The target was small ribosomal subunit protein eS24 from a Candidatus Diapherotrites archaeon.

Target sequence: MNMELEIEGRHKNMLLHREEINFEILNVKKTPSRAEVRAKIAGSLGVNEELVMVDEIDHEFGSTRIVGFAKKYDSVEDLKRIESTHMRKRHGEQIEEKKKDEEKK

Starting nanobody, numbered sequentially along the chain: EVQLVESGGGLVQPGGSLRLSCAASGGTSDNSSMGWFRQAPGKEREFVAAIRLIFQSPAYADSVKGRFTISADNSKNTAYLQMNSLKPEDTAVYYCAKKAFGASPDWGQGTLVTVSS

Predicted structure:
Amino acid sequence: MNMELEIEGRHKNMLLHREEINFEILNVKKTPSRAEVRAKIAGSLGVNEELVMVDEIDHEFGSTRIVGFAKKYDSVEDLKRIESTHMRKRHGEQIEEKKKDEEKK
Amino acid sequence: EVQLVESGGGLVQPGGSLRLSCAASGGTSDNSSMGWFRQAPGKEREFVAAIRLIFQSPAYADSVKGRFTISADNSKNTAYLQMNSLKPEDTAVYYCAKKAFGASPDWGQGTLVTVSS
């Protein structure tokens, strides 16, 4: 509730089938979790959070303002094709690595 | 390495105005912010204002909103703080800072602002 999110810029990347979003969060006392930021951005965009990846967040001069970069994909398929396994795990996705290797997909 | 040089501090009467400048040498303007902090005697350093250089999006502390205006000239790698309607409680050393995304900030040495009759 104390998170006041503002979108600073949105740019469509047609090659990667995603919007690239620069955002800021104002009046922050504690560092929000990646999950909290993801949910807030998805809500602001009116989309399902599964389409949103939070790439980087940075505390501007301490905890007075948080700035960051996020991506909203056109589809989950696009997201899974582009985003690394590492980044997807950082957003809470469960990935079965061994079985995927055996299926070669 | 970024060096920051503040200027424009001084003595001013209540209700007066001052304009601070902070010229940065080195670094880039793209994904960086510049800002101002201040520290009064016996108090902790507090945020005053910041601006995202590429987007020119400012942020202000509540105590200065409506009286202070931050701006930046990216071609000169310089940020400005226009301080209007100054009050004695604005008396402090004002520090400029510049921070690239994901990096630690660089700080200036400070410029003293004294608001007194």

All structures and outcomes described here were predicted by computation, and none was measured.

The first design carried p.Ser57Gly/p.Ala59Asp in the nanobody's CDR2. The starting sequence had no reliable pose on the target, so neither original residue had known partners. There was reason to expect that the pair weakened binding. The variant could not be placed reliably either, leaving the cause open, and the starting nanobody remained the parent sequence.

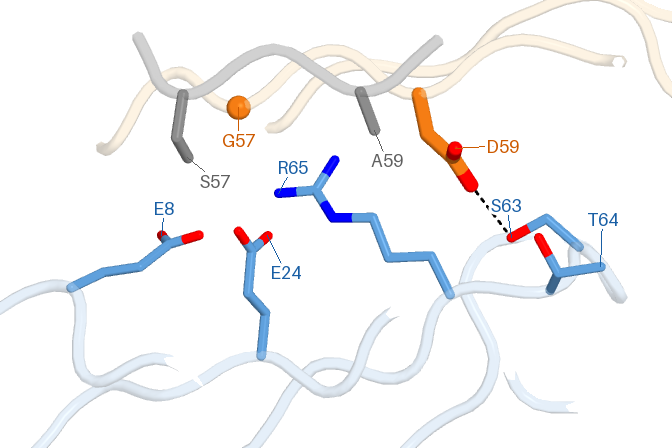
Binder substitutions p.Ser57Gly/p.Ala59Asp, with old side chains in gray, new ones in orange, and target residues including Glu8, Thr64 and Arg65 in blue. Throughout, dashed lines are the polar contacts of just the one model drawn; the discussion ignores those that don't recur across predictions.

Next, p.Ser33Asn/p.Gly102Phe enlarged one residue in CDR1 and one in CDR3, neither with assignable contacts. Where these substitutions were made, predicted affinity slipped. The pose stayed uncertain, and their effects could not be separated.

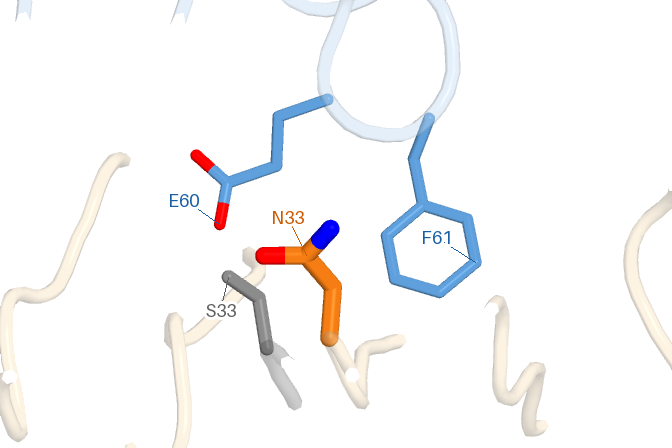
Binder substitution p.Ser33Asn with target Glu60 and Phe61.

With p.Gly35Thr, a branched side chain replaced a CDR1 glycine that likewise had no established partner. The computed binding outcome, relative to the parent sequence, was a loss. No dependable pose emerged to explain it.

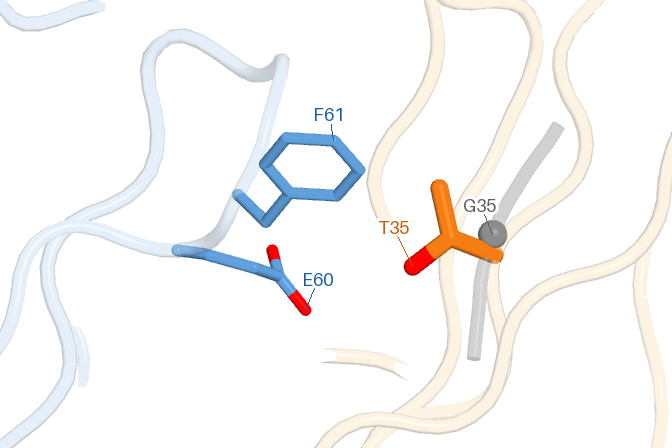
Binder substitution p.Gly35Thr with target Glu60 and Phe61.

The design p.Phe55Asn/p.Pro105Gly removed an aromatic ring from CDR2 and a proline from CDR3, both of unknown role at this stage. Predicted affinity stood below that of the parent sequence. Lost nonpolar surface or a looser loop might have contributed, but the variant had no trustworthy pose to check this against.

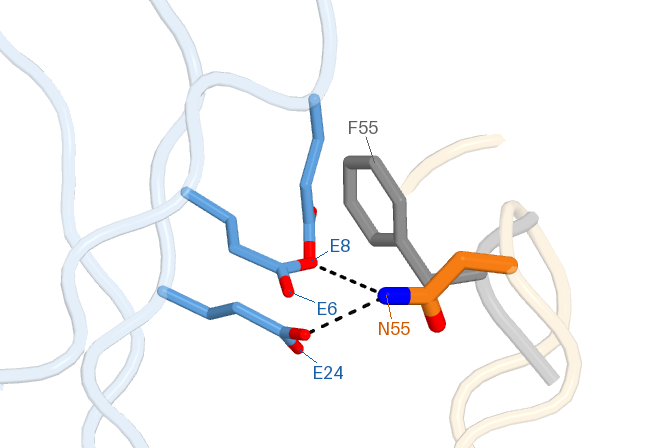
Binder substitution p.Phe55Asn with target Glu6, Glu8 and Glu24, the old binder overlaid on the new pose.

The substitution p.Gly102Leu changed a CDR3 glycine with no defined contacts. It was predicted to be favorable for binding, and this design became the parent sequence. A credible pose now appeared, with Leu102 lying against target Glu56 and Asp58 and its backbone hydrogen-bonding to Asp58. Leucine probably helped settle the loop along this target strand. Size alone was not a sufficient explanation, since phenylalanine here had fared worse, although in company with p.Ser33Asn.

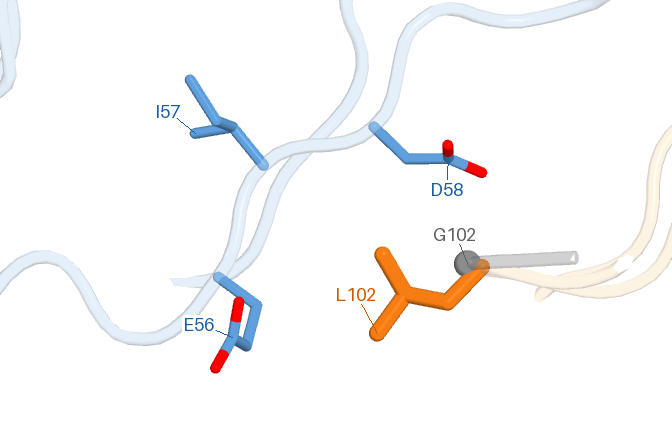
Binder substitution p.Gly102Leu with target Glu56, Ile57 and Asp58.

In p.Ser57Pro/p.Phe101Ile, both positions had clear partners. Binder Ser57 hydrogen-bonded to target Glu8 and, through its backbone, to Arg65, while binder Phe101 covered target Glu56, Ile57, Asp58, Val67 and Gly68. There was reason to expect much weaker binding, and the pose became unreliable. Proline lacks a backbone NH and restricts the chain, and isoleucine lacks a broad, flat ring, so either could have been responsible.

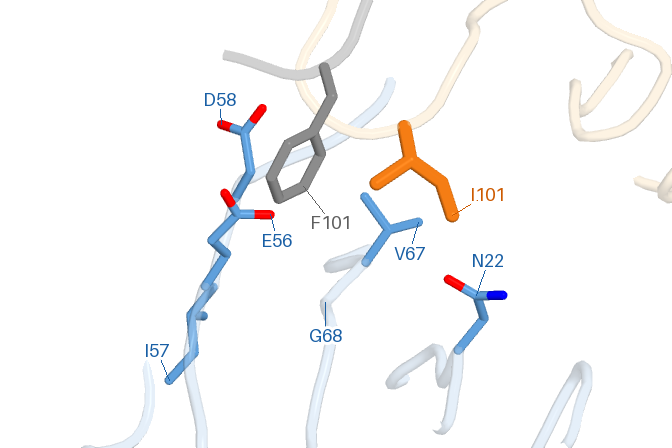
Binder substitution p.Phe101Ile with target Asn22, Glu56, Ile57, Asp58, Val67 and Gly68.

The pair p.Ile54Arg/p.Phe55Tyr altered neighbors in CDR2. Ile54 had no consistent contact, whereas Phe55 rested on target Glu8 and Asn22. With these changes, modelled affinity climbed, and both were carried forward. Tyr55 kept the ring's contacts, added target Gly9 and hydrogen-bonded to Asn22, although binder Ser57 lost its bond to Glu8. A ring with a polar tip plausibly suited this polar patch. Arg54 found no stable partner, but its positive charge near acidic target residues might also have helped.

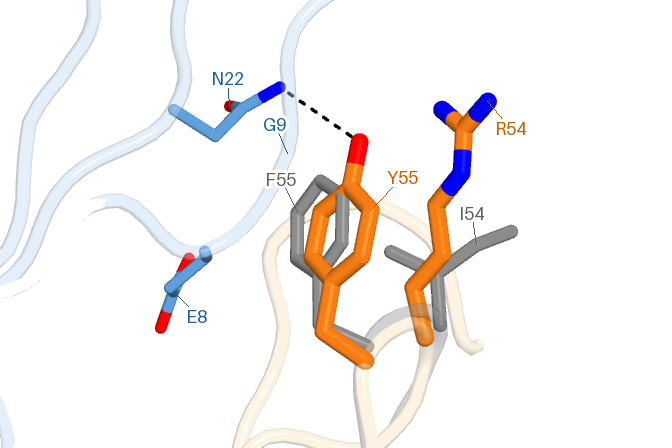
Binder substitutions p.Ile54Arg/p.Phe55Tyr with target Glu8, Gly9 and Asn22.

The substitution p.Tyr55Val then replaced the residue touching target Glu8, Gly9 and Asn22. Against the parent sequence, the predicted binding outcome was a large loss. The nanobody could no longer be placed with confidence. Valine was probably too short to span the patch, and with the earlier asparagine variant this suggested a need for an aromatic ring.

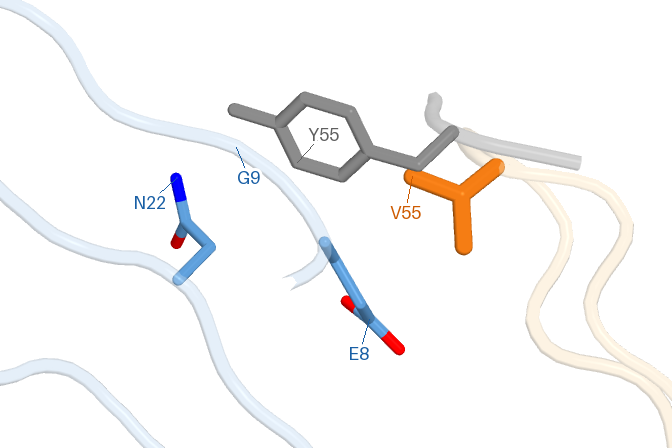
Binder substitution p.Tyr55Val with target Glu8, Gly9 and Asn22.

The design p.Asp30Ile/p.Ser57Pro changed a CDR1 aspartate with no persistent contact and the serine whose backbone bonded to target Arg65. Computed affinity stood far below that of the parent sequence, and no reliable pose remained. Both designs containing Pro57 had now lost their pose, which pointed toward disruption of that backbone interaction, though proline was never tested alone.

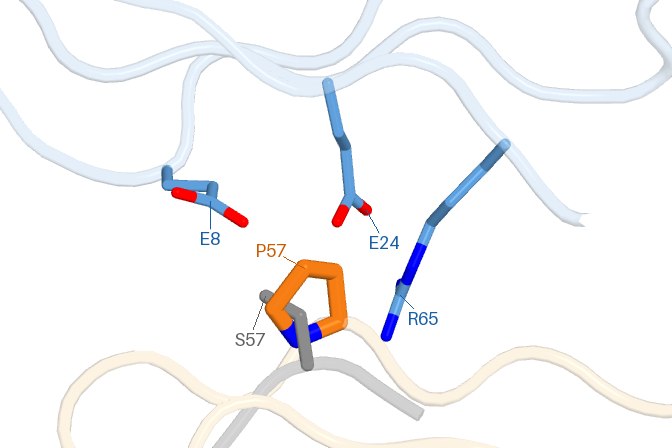
Binder substitution p.Ser57Pro with target Glu8, Glu24 and Arg65, the variant overlaid on the earlier pose.

Two hydrophobic residues grew in p.Ala59Leu/p.Phe101Trp. Binder Ala59 had touched only target Arg65, and Phe101 had lain across target residues 56 to 58, Val67 and Gly68. The pair was predicted to favor binding and entered the parent sequence. Leu59 reached target Thr64 as well as Arg65, and Trp101 covered the same residues as before with a larger ring. Elsewhere, target Asn22 exchanged its hydrogen bond with binder Tyr55 for one with Asn31, and binder Ser57 settled against target Glu8. Fuller packing was the likely benefit, but the credit could not be divided.

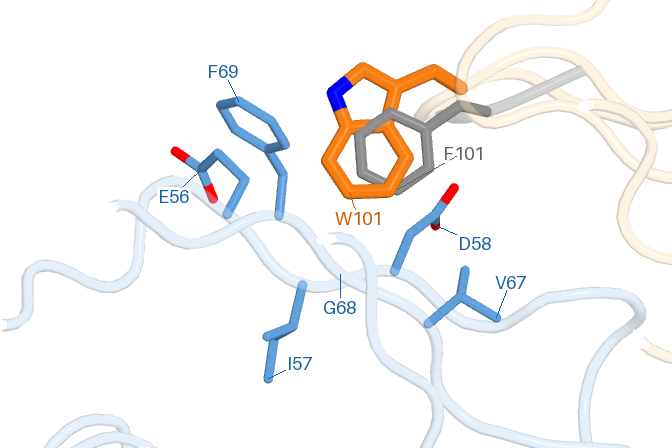
Binder substitution p.Phe101Trp with target Glu56, Ile57, Asp58, Val67, Gly68 and Phe69.

Next came p.Ala50Glu/p.Lys99Pro. Ala50 in CDR2 contacted target Phe61, and Lys99 in CDR3 formed a salt bridge with target Asp58 while leaning on Glu60 and Phe61. There was reason to expect that this pair weakened binding greatly. With no dependable pose left, the cause could only be inferred: proline removed a complementary charge, and glutamate put a negative one beside a hydrophobic ring.

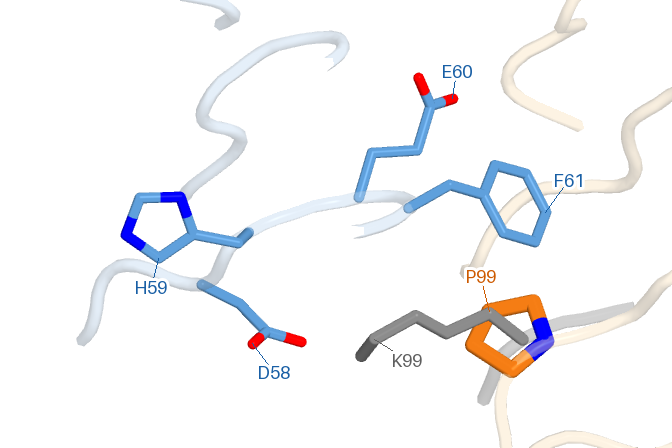
Binder substitution p.Lys99Pro with target Asp58, His59, Glu60 and Phe61, the variant overlaid on the earlier pose.

The design p.Ala50Tyr/p.Ala97Lys replaced two alanines, in CDR2 and CDR3, that both touched target Phe61. Where these substitutions were made, predicted affinity fell steeply and the pose became uncertain. The alanines probably left a hollow for the target's ring, which either larger side chain could have obstructed.

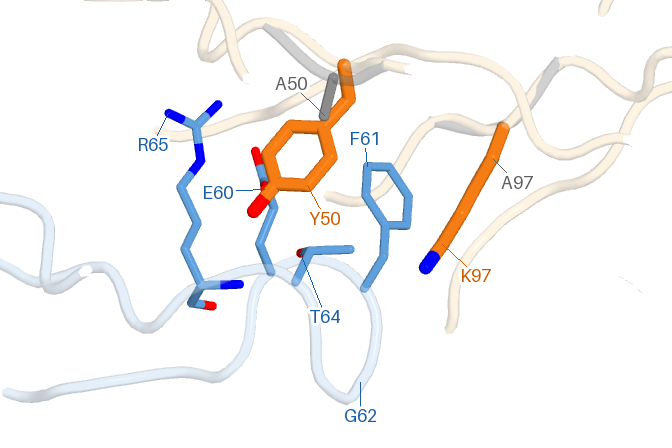
Binder substitutions p.Ala50Tyr/p.Ala97Lys with target Glu60, Phe61, Gly62, Thr64 and Arg65, the variant overlaid on the earlier pose.

On its own, p.Ala97Leu enlarged one of those Phe61 contacts without adding charge. The modelled binding outcome was a loss relative to the parent sequence. The nanobody adopted a different pose, with Leu97 against target Met14 and Leu15. Even a hydrophobic side chain apparently crowded out Phe61, suggesting that the space here mattered more than extra nonpolar surface.

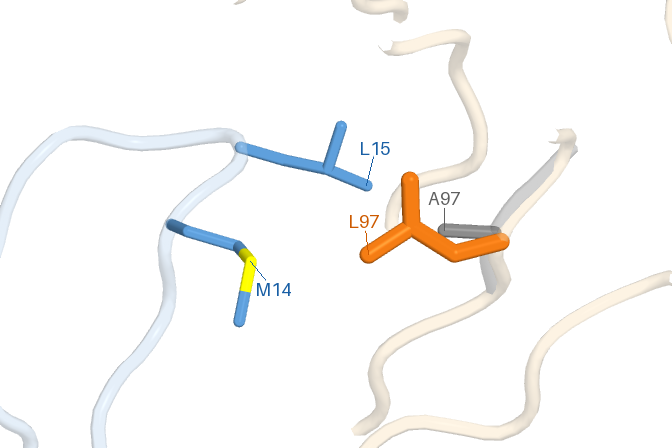
Binder substitution p.Ala97Leu with target Met14 and Leu15, the old binder overlaid on the new pose.

In p.Asn31His/p.Ser57Ile, the outgoing CDR1 asparagine hydrogen-bonded to target Asn22, and the serine touched target Glu8 and made the backbone bond to Arg65. Predicted affinity stood above that of the parent sequence, and both substitutions were kept. His31 retained the bond to Asn22 and added contact with target Phe69. Binder Ile57 preserved both of serine's interactions, so a hydroxyl was evidently unnecessary there. Either residue might have contributed by burying more surface.

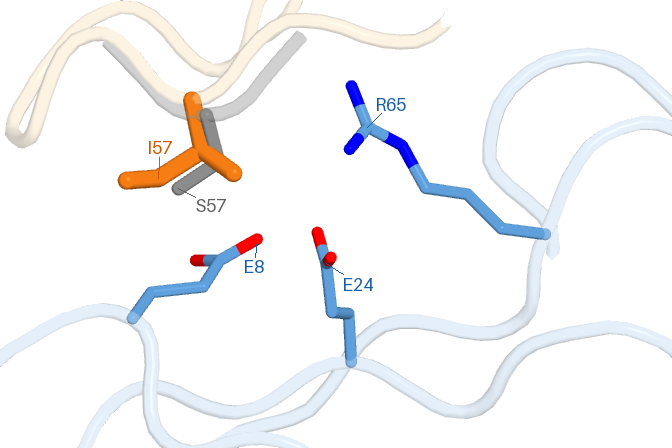
Binder substitution p.Ser57Ile with target Glu8, Glu24 and Arg65.

The substitution p.His31Gln exchanged the residue touching target Asn22 and Phe69 for a flexible amide. It was computed to be about neutral for binding, and the parent sequence kept histidine. Gln31 still contacted Phe69 but made no hydrogen bond to Asn22, implying that neither this bond nor the ring was essential.

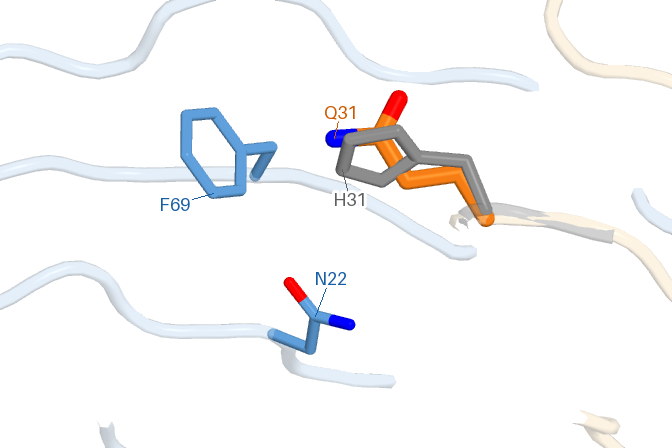
Binder substitution p.His31Gln with target Asn22 and Phe69.

The pair p.Gly35Met/p.Trp101Asn changed a glycine that only grazed target Phe61 and the tryptophan spread over target residues 56 to 58, Val67 and Gly68. There was reason to expect far weaker binding, and no convincing pose survived. Asparagine could hardly cover tryptophan's footprint, and methionine may have crowded Phe61. Both readings agreed with earlier designs containing Ile101 or Thr35, but neither was isolated here.

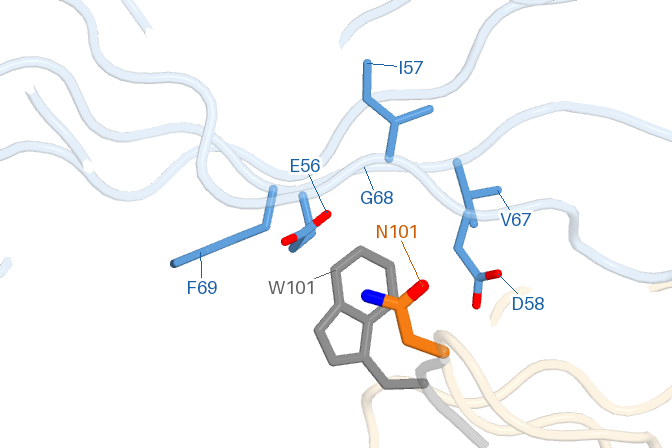
Binder substitution p.Trp101Asn with target Glu56, Ile57, Asp58, Val67, Gly68 and Phe69, the variant overlaid on the earlier pose.

The design p.Ile57Thr/p.Leu59Ala shrank two CDR2 residues. Binder Ile57 lay against target Glu8 with its backbone bonded to Arg65, and Leu59 touched target Thr64 and Arg65. With this pair, predicted affinity dropped sharply, and the parent sequence was retained. Thr57 kept both interactions and even gained a hydrogen bond to Glu8, while Ala59 lost Thr64. Reduced hydrophobic burial was a plausible cause, although these modest contact changes did not fully explain so large a drop.

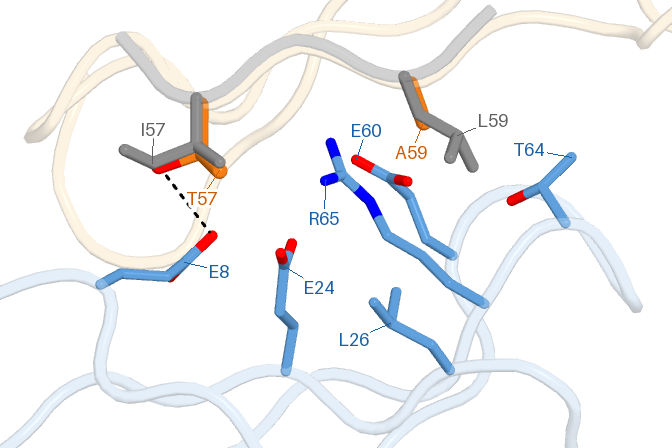
Binder substitutions p.Ile57Thr/p.Leu59Ala with target Glu8, Glu24, Leu26, Glu60, Thr64 and Arg65.

The best design overall therefore carried p.Asn31His/p.Ile54Arg/p.Phe55Tyr/p.Ser57Ile/p.Ala59Leu/p.Phe101Trp/p.Gly102Leu. It was predicted to bind far better than the starting nanobody, with moderate confidence in the modelled interface.

Final sequence: EVQLVESGGGLVQPGGSLRLSCAASGGTSDHSSMGWFRQAPGKEREFVAAIRLRYQIPLYADSVKGRFTISADNSKNTAYLQMNSLKPEDTAVYYCAKKAWLASPDWGQGTLVTVSS

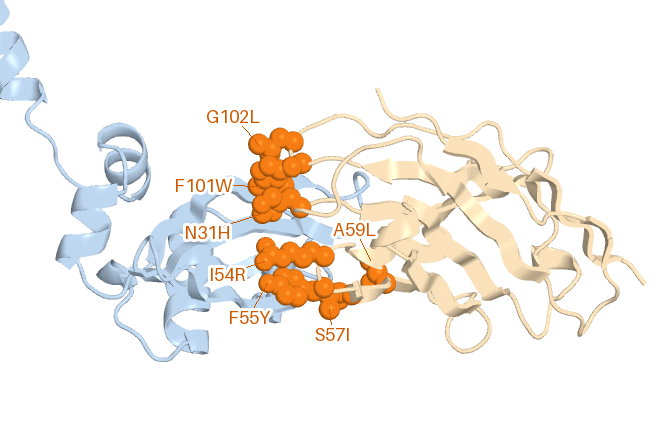
The final complex, with the target in pale blue, the binder in pale orange and side chains that differ from the start as orange spheres.

Taken together, the predictions favored a binder that left room for the target's loop residue Phe61. Binder Ser33, Phe37, Ala50, Ala97, Lys99 and Pro105 surrounded that ring, and every design that enlarged Gly35, Ala50 or Ala97 fared worse. Along the neighboring target strands, the preferred CDR3 supplied a positive Lys99 for Asp58, a large aromatic at 101 over residues 56 to 58, Val67 and Gly68, and Leu102 against Glu56 and Asp58.

In CDR2, the models favored an aromatic at 55 over target Glu8, Gly9 and Asn22, and hydrophobic residues at 57 and 59 against Glu8, Thr64 and Arg65, with the backbone bond to Arg65 intact. Binder Arg52, with its salt bridge to Glu8, and framework Phe47, against Thr64, also contributed contacts but were never varied. Binder position 31 accepted histidine or glutamine beside target Phe69. Although much of the evidence came from paired substitutions, the predictions argued against proline at binder positions 57 and 99, nonaromatic replacements at 55 and 101, trading hydrophobic packing at 57 and 59 for a hydrogen bond, and added bulk or charge in the hollow that received target Phe61.